This page concerns a 65-residue minibinder against a nucleoside triphosphate pyrophosphatase from Archaea; the target sequence may be only one domain of the protein. The site poses a mixed chemical problem. One helical stretch of the target presents L91 and L95, which are greasy, among the charged residues K87, E88, R92 and R96. A second helical stretch offers V136 and I139 between the acids D132 and E140. Nearby loops add the aromatic ring of Y129 and the acid D73. A binder has to deal with greasy patches and with charges of both signs at once.

Everything said here about structure or binding comes from computation; none of it has been measured at the bench.

Target sequence: MRVWLASASQRRCQWLNERLKHVECYALEGIDENIRQSTVGETVSEICRIKANAVPKNHGYDIVIVSDTLVEDPDDETQALGKPMNKEEALRMLLRIRGSTHKVWTGTAVLENGNWKFSLEHAVVKIDYFSDDVLVELIETGSWKGKAGGYDLAGQMGKYAYLVKGSESVVLGLSIEPFKHLLRKT

Starting binder sequence: MTLLELLKSLSREERKAFVEALEERDIFKRHPEMTDKDWEKYKKALIELFKEFGDTEAIEYLLSR

In the starting model, binder residues M1, L3 and L6 cover the V136 side of the site. F18 lies against E88, L91, R92 and L95, and its backbone hydrogen-bonds to E88. H31, E33 and M34 gather around Y129. Each round below is compared with the parent sequence, meaning the best design so far.

## Round 1: positions 27 and 33

The replacements are I27->L + E33->K, both in binder loops. I27 rests on target R96, and E33 lies against Y129.

The I27->L + E33->K variant will presumably show stronger predicted binding than the parent sequence, so both replacements are carried forward. L27 now touches L95 as well as R96, while K33 keeps Y129 but sits near K126, another positive charge. The extra greasy contact at L95 is a plausible source of the gain, though the two changes are not tested apart.

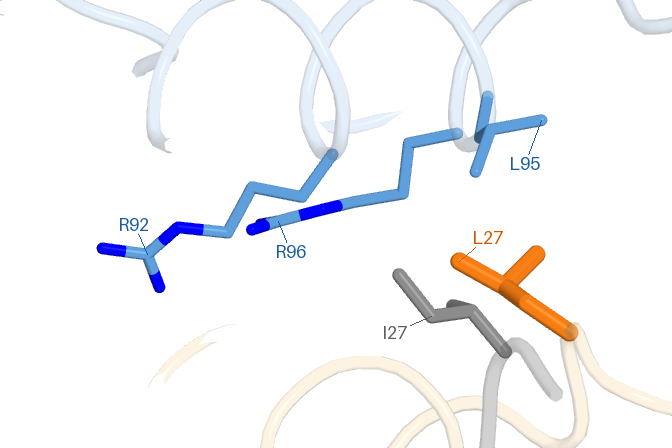
Close-up of I27->L near target residues R92, L95 and R96, with the old side chain in gray, the new one in orange and the target's residues in blue. Here and below, any dashes link polar atoms that lie close in one sampled model; the text goes by what most predictions agree on, which may be fewer bonds.

## Round 2: positions 3, 34 and 38

Here the replacements are L3->F + M34->V + D38->Q. L3, in the first helix, packs against L91 and V136. M34 covers Y129 from a loop, and D38, in the third helix, makes only marginal contact with Y129, S131 and D132.

L3->F + M34->V + D38->Q likely disfavors complex formation, and by a wide margin; the parent sequence stays. The model gives no trustworthy placement for the variant, so its new contacts cannot be read. One possible reason is size: phenylalanine is bulkier than leucine at position 3, and valine is shorter than methionine at 34.

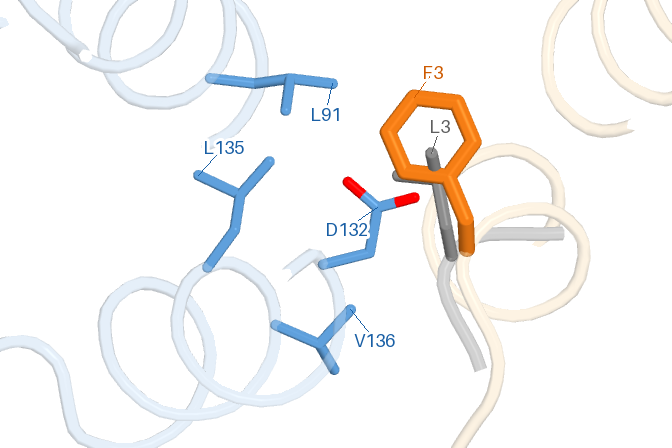
Close-up of L3->F beside target residues L91, D132, L135 and V136.

## Round 3: positions 6, 18, 21 and 33

The replacements are L6->V + F18->A + A21->P + K33->R. L6 touches L91 and I139. F18 spans E88, L91, R92 and L95, with its backbone bonded to E88. A21 lies on R92, and K33 on Y129, close to K126.

Looked at L6->V + F18->A + A21->P + K33->R today. Predicted call: sharply reduces binding. The parent sequence is unchanged, and the variant's docking is too uncertain to describe. Two of the changes look costly on general grounds: alanine removes the large aromatic surface of F18, and proline is a poor fit inside a helix. Which one matters more is not shown.

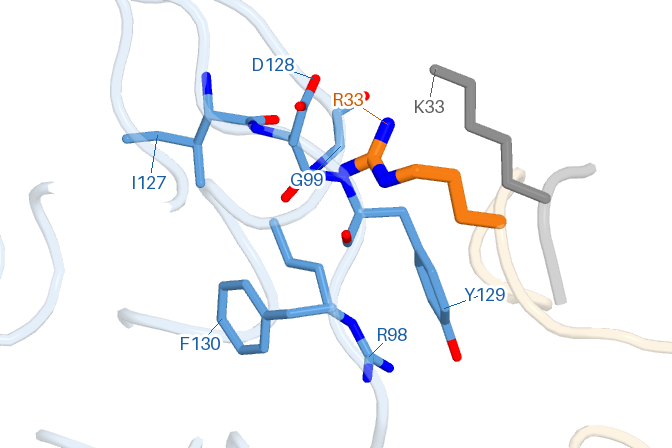
Close-up of K33->R, laid onto the earlier design's pose, near target residues R98, G99, I127, D128, Y129 and F130.

## Round 4: positions 14, 18 and 34

The replacements are E14->Y + F18->W + M34->R. E14 packs against E88, F18 holds its broad contact across E88, L91, R92 and L95, and M34 sits on Y129.

The E14->Y + F18->W + M34->R variant will presumably show far weaker predicted binding than the parent sequence, which is kept. No reliable arrangement emerges at the interface. Tryptophan is aromatic like phenylalanine but larger, so the space around F18 may be too tight for it; the other two replacements could contribute just as well.

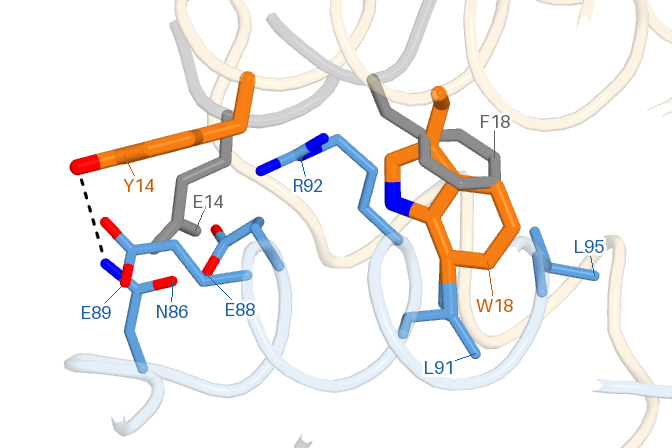
Close-up of F18->W and E14->Y near target residues N86, E88, E89, L91, R92 and L95.

## Round 5: positions 21 and 31

The replacements are A21->Y + H31->L. A21 is a small helix residue resting on R92. H31 is a loop residue that packs against G99 and Y129.

A21->Y + H31->L likely disfavors complex formation strongly, and neither replacement is kept. Y21 still touches R92, but L31 loses G99 and Y129. Elsewhere, L3 and L6 let go of L91, L10 moves from E88 to K87, E14 reaches N86, and R30 comes near the like-charged R96. Tyrosine is far bulkier than alanine, which may be part of why contacts shift at distant residues.

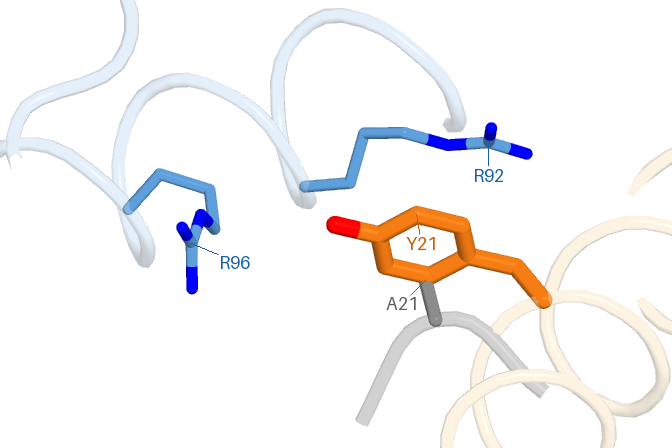
Close-up of A21->Y near target residues R92 and R96.

## Round 6: positions 14 and 27

The replacements are E14->K + L27->Y. E14 packs against E88, an acid beside an acid, while L27 covers L95 and R96.

Looked at E14->K + L27->Y today. Predicted call: reduces binding by a large amount. The parent sequence carries on, and the variant has no dependable pose. Lysine opposite E88 looks favorable by charge, so the contacts offer no simple case against it. Tyrosine at 27 is larger and more polar than leucine, which may suit the L95 patch less well.

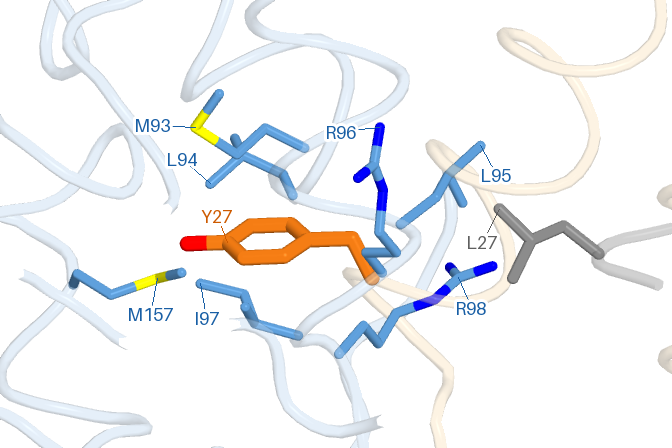
Close-up of L27->Y, laid onto the earlier design's pose, near target residues M93, L94, L95, R96, I97, R98 and M157.

## Round 7: positions 19, 25, 26 and 35

The replacements are V19->K + R25->M + D26->N + T35->S. Only R25 has steady contacts with the target: it forms a salt bridge with D73 yet also packs against R96, which carries the same charge.

The V19->K + R25->M + D26->N + T35->S variant will presumably show stronger predicted binding than the parent sequence, and all four replacements are carried forward. M25 packs against R92 and R96, and its backbone hydrogen-bonds to R96. The D73 salt bridge is gone, as is L10's contact with E88. Relief of the repulsion between R25 and R96 may outweigh those losses, but the three other positions, which touch nothing before or after, could also matter through the binder's own fold.

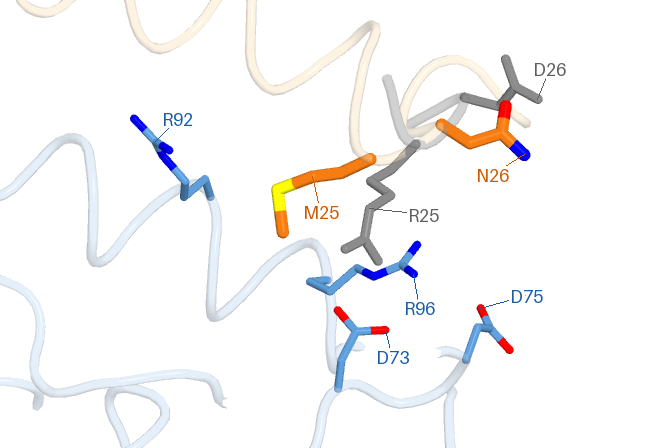
Close-up of R25->M and D26->N near target residues D73, D75, R92 and R96.

## Round 8: positions 25, 33 and 41

The replacements are M25->R + K33->E + K41->E. M25 packs against R92 and R96 and holds R96 through its backbone. K33 covers Y129, and K41 has no steady contact with the target.

M25->R + K33->E + K41->E likely leaves complex formation about where it was, so the parent sequence stays. R25 regains the D73 salt bridge and the awkward closeness to R96. E33 still covers Y129, L10 returns to E88, and binder E24 forms a salt bridge with R96. The new charge pairs may simply offset what M25 provides.

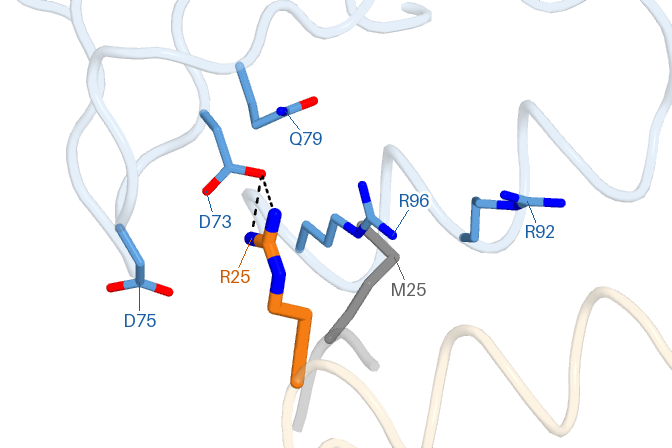
Close-up of M25->R near target residues D73, D75, Q79, R92 and R96.

## Round 9: positions 7 and 42

The replacements are L7->D + Y42->H. L7 brushes L91 from the first helix, and Y42 makes slight contact with L95, R98 and D132 from the third.

Looked at L7->D + Y42->H today. Predicted call: strongly reduces binding. The parent sequence is kept. H42 gains a hydrogen bond to D132, but D7 has no steady contact, and the backbone bond from M25 to R96 disappears. A charged aspartate facing the greasy L91 region is the likelier liability, since the histidine at least finds a partner.

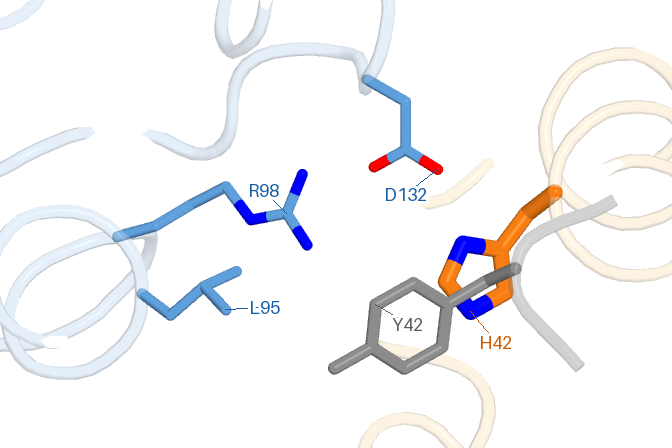
Close-up of Y42->H near target residues L95, R98 and D132.

## Round 10: positions 2, 33 and 38

The replacements are T2->L + K33->Y + D38->R. T2 grazes V136, K33 packs against Y129, and D38 lies at the margin of Y129 and D132.

The T2->L + K33->Y + D38->R variant will presumably show much weaker predicted binding than the parent sequence, so nothing is carried forward. The model does not settle on a credible pose. The earlier contacts do not explain the size of the drop: leucine near V136 and arginine near D132 both look reasonable on paper.

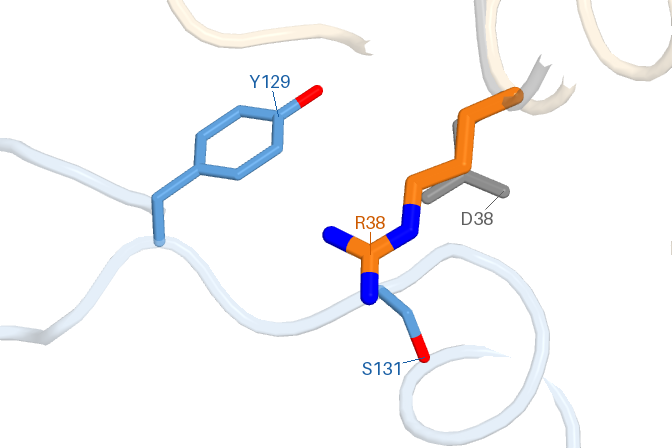
Close-up of D38->R near target residues Y129 and S131.

## Round 11: positions 7 and 27

The replacements are L7->F + L27->I. L7 only grazes L91, and L27 packs against L95.

L7->F + L27->I likely disfavors complex formation to a large degree, and the parent sequence remains. F7 packs firmly on L91, but L3 loses that same residue. I27 has no steady contact, and M25's backbone bond to R96 is lost. The larger ring at 7 may displace L3 instead of adding to it, while the change at 27 gives up L95.

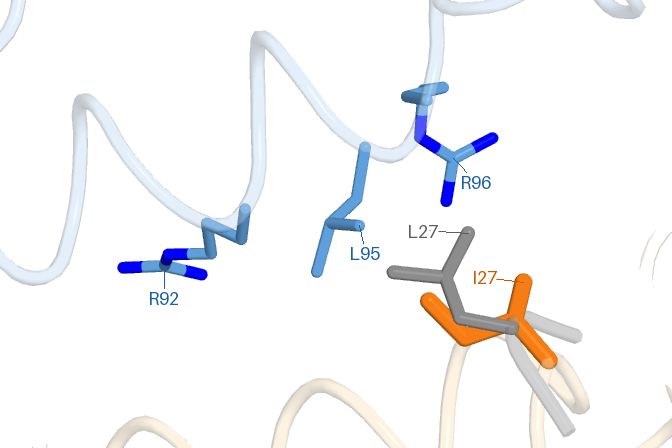
Close-up of L27->I near target residues R92, L95 and R96.

## Round 12: positions 10, 25 and 33

The replacements are L10->K + M25->L + K33->R. L10 packs against K87, M25 against R92 and R96 with its backbone bond to R96, and K33 against Y129.

Looked at L10->K + M25->L + K33->R today. Predicted call: greatly reduces binding. The parent sequence holds, and the variant's contacts cannot be assigned with confidence. Lysine at 10 would set a positive charge against K87, a likely source of repulsion, though the other replacements are not cleared.

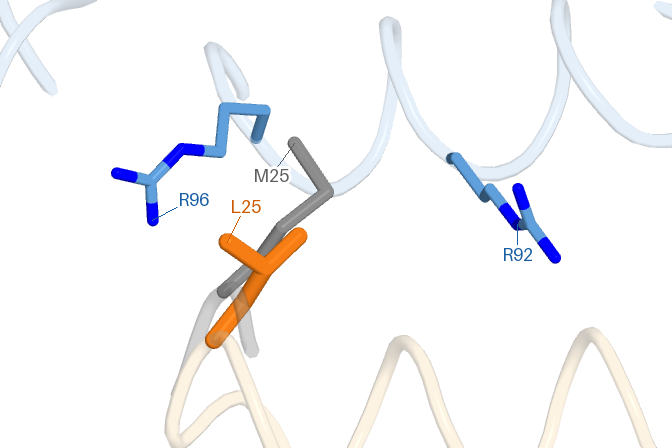
Close-up of M25->L near target residues R92 and R96.

## Round 13: positions 3, 21, 27 and 34

The replacements are L3->G + A21->Y + L27->W + M34->S. L3 touches L91 and D132, A21 rests on R92, L27 covers L95, and M34 covers Y129.

The L3->G + A21->Y + L27->W + M34->S variant will presumably show far weaker predicted binding than the parent sequence, which is retained. No firm pose is available. Glycine and serine strip away greasy surface while tyrosine and tryptophan add bulk, so the fit probably suffers in both directions.

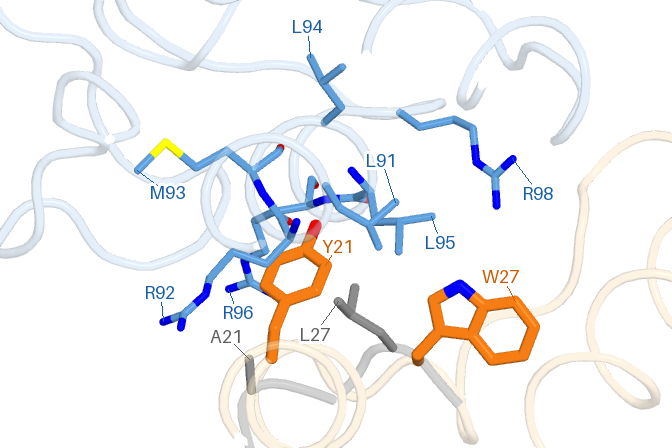
Close-up of A21->Y and L27->W, laid onto the earlier design's pose, near target residues L91, R92, M93, L94, L95, R96 and R98.

## Round 14: positions 6, 10 and 31

The replacements are L6->A + L10->Q + H31->I. L6 packs against L91, V136 and I139, and L10 against K87. H31 packs against G99 and Y129, and its side chain hydrogen-bonds to the backbone of G99.

L6->A + L10->Q + H31->I likely disfavors complex formation, again heavily, and the parent sequence stays. The predicted placement is too unsure to interpret. Alanine leaves much less greasy surface for L91, V136 and I139, and isoleucine cannot replace the histidine's hydrogen bond; either loss could hurt.

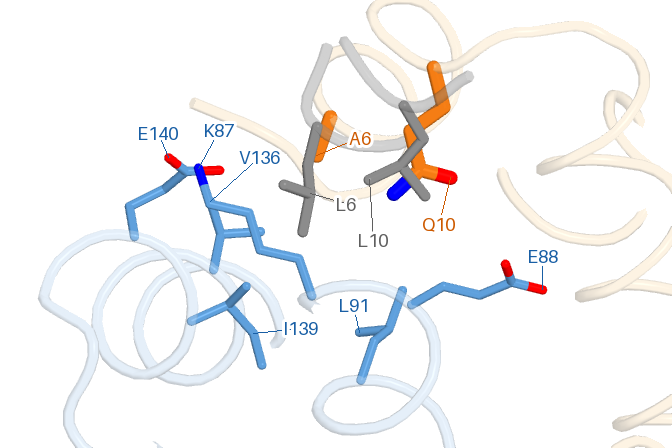
Close-up of L6->A and L10->Q near target residues K87, E88, L91, V136, I139 and E140.

## Round 15: positions 10, 22 and 46

The replacements are L10->M + L22->A + L46->F. L10 packs against K87; L22 and L46 have no steady contact with the target.

Looked at L10->M + L22->A + L46->F today. Predicted call: enhances binding. All three replacements are carried forward. M10 touches both K87 and E88, L27 adds R92, and Y42 packs against L95. Methionine's long, flexible, uncharged chain may let it lie along both charged neighbors. A22 and F46 still touch nothing on the target, so any effect they have would be indirect.

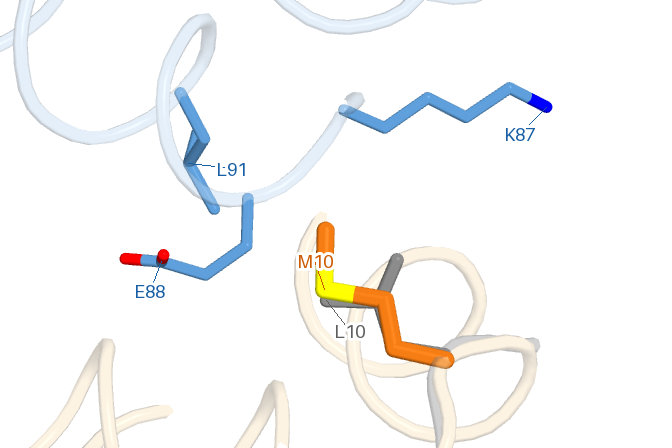
Close-up of L10->M near target residues K87, E88 and L91.

## The final design and what the site wants

The last parent sequence is the best design overall, predicted to bind far better than the starting one, with a confidently modelled interface.

Final binder sequence: MTLLELLKSMSREERKAFKEAAEEMNLFKRHPKMSDKDWEKYKKAFIELFKEFGDTEAIEYLLSR

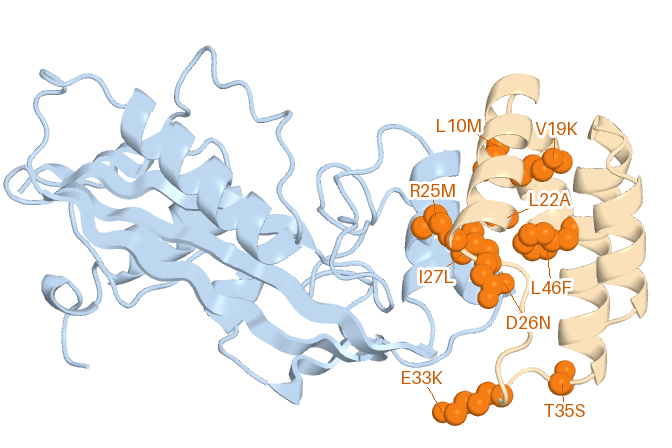
The whole final complex, with the target in pale blue, the binder in pale orange and the side chains that differ from the start as orange spheres.

The predictions favor a greasy core of modest, well-fitted side chains. Leucines at 3, 6 and 7 cover L91, V136 and I139; every variant that changes one of them is predicted to fare much worse, whether the new residue is smaller, larger or charged. F18 spans E88 to L95, and variants with alanine or tryptophan there both fall far behind. Leucine at 27 appears to suit L95 and R96 better than isoleucine, tyrosine or tryptophan. Since these replacements always come with others, each lesson is a strong hint, not an isolated result.

Around the charged residues, long uncharged chains look useful: methionine at 10 reaches K87 and E88, whereas variants with lysine or glutamine there do poorly. Methionine at 25 sits well by R92 and R96, but arginine appears in a variant predicted to be about equally good, so that position is open. Position 21, beside R92, is probably best left as alanine.

At the Y129 edge, H31 and M34 are worth keeping, as every variant that changes either is predicted to do much worse. Position 33 is less clear, since lysine and glutamate both keep the Y129 contact. The main things to avoid, as far as these mixed variants can show, are extra bulk at 18, 21 and 27, lost greasy surface at 3 and 6, and charge at 7.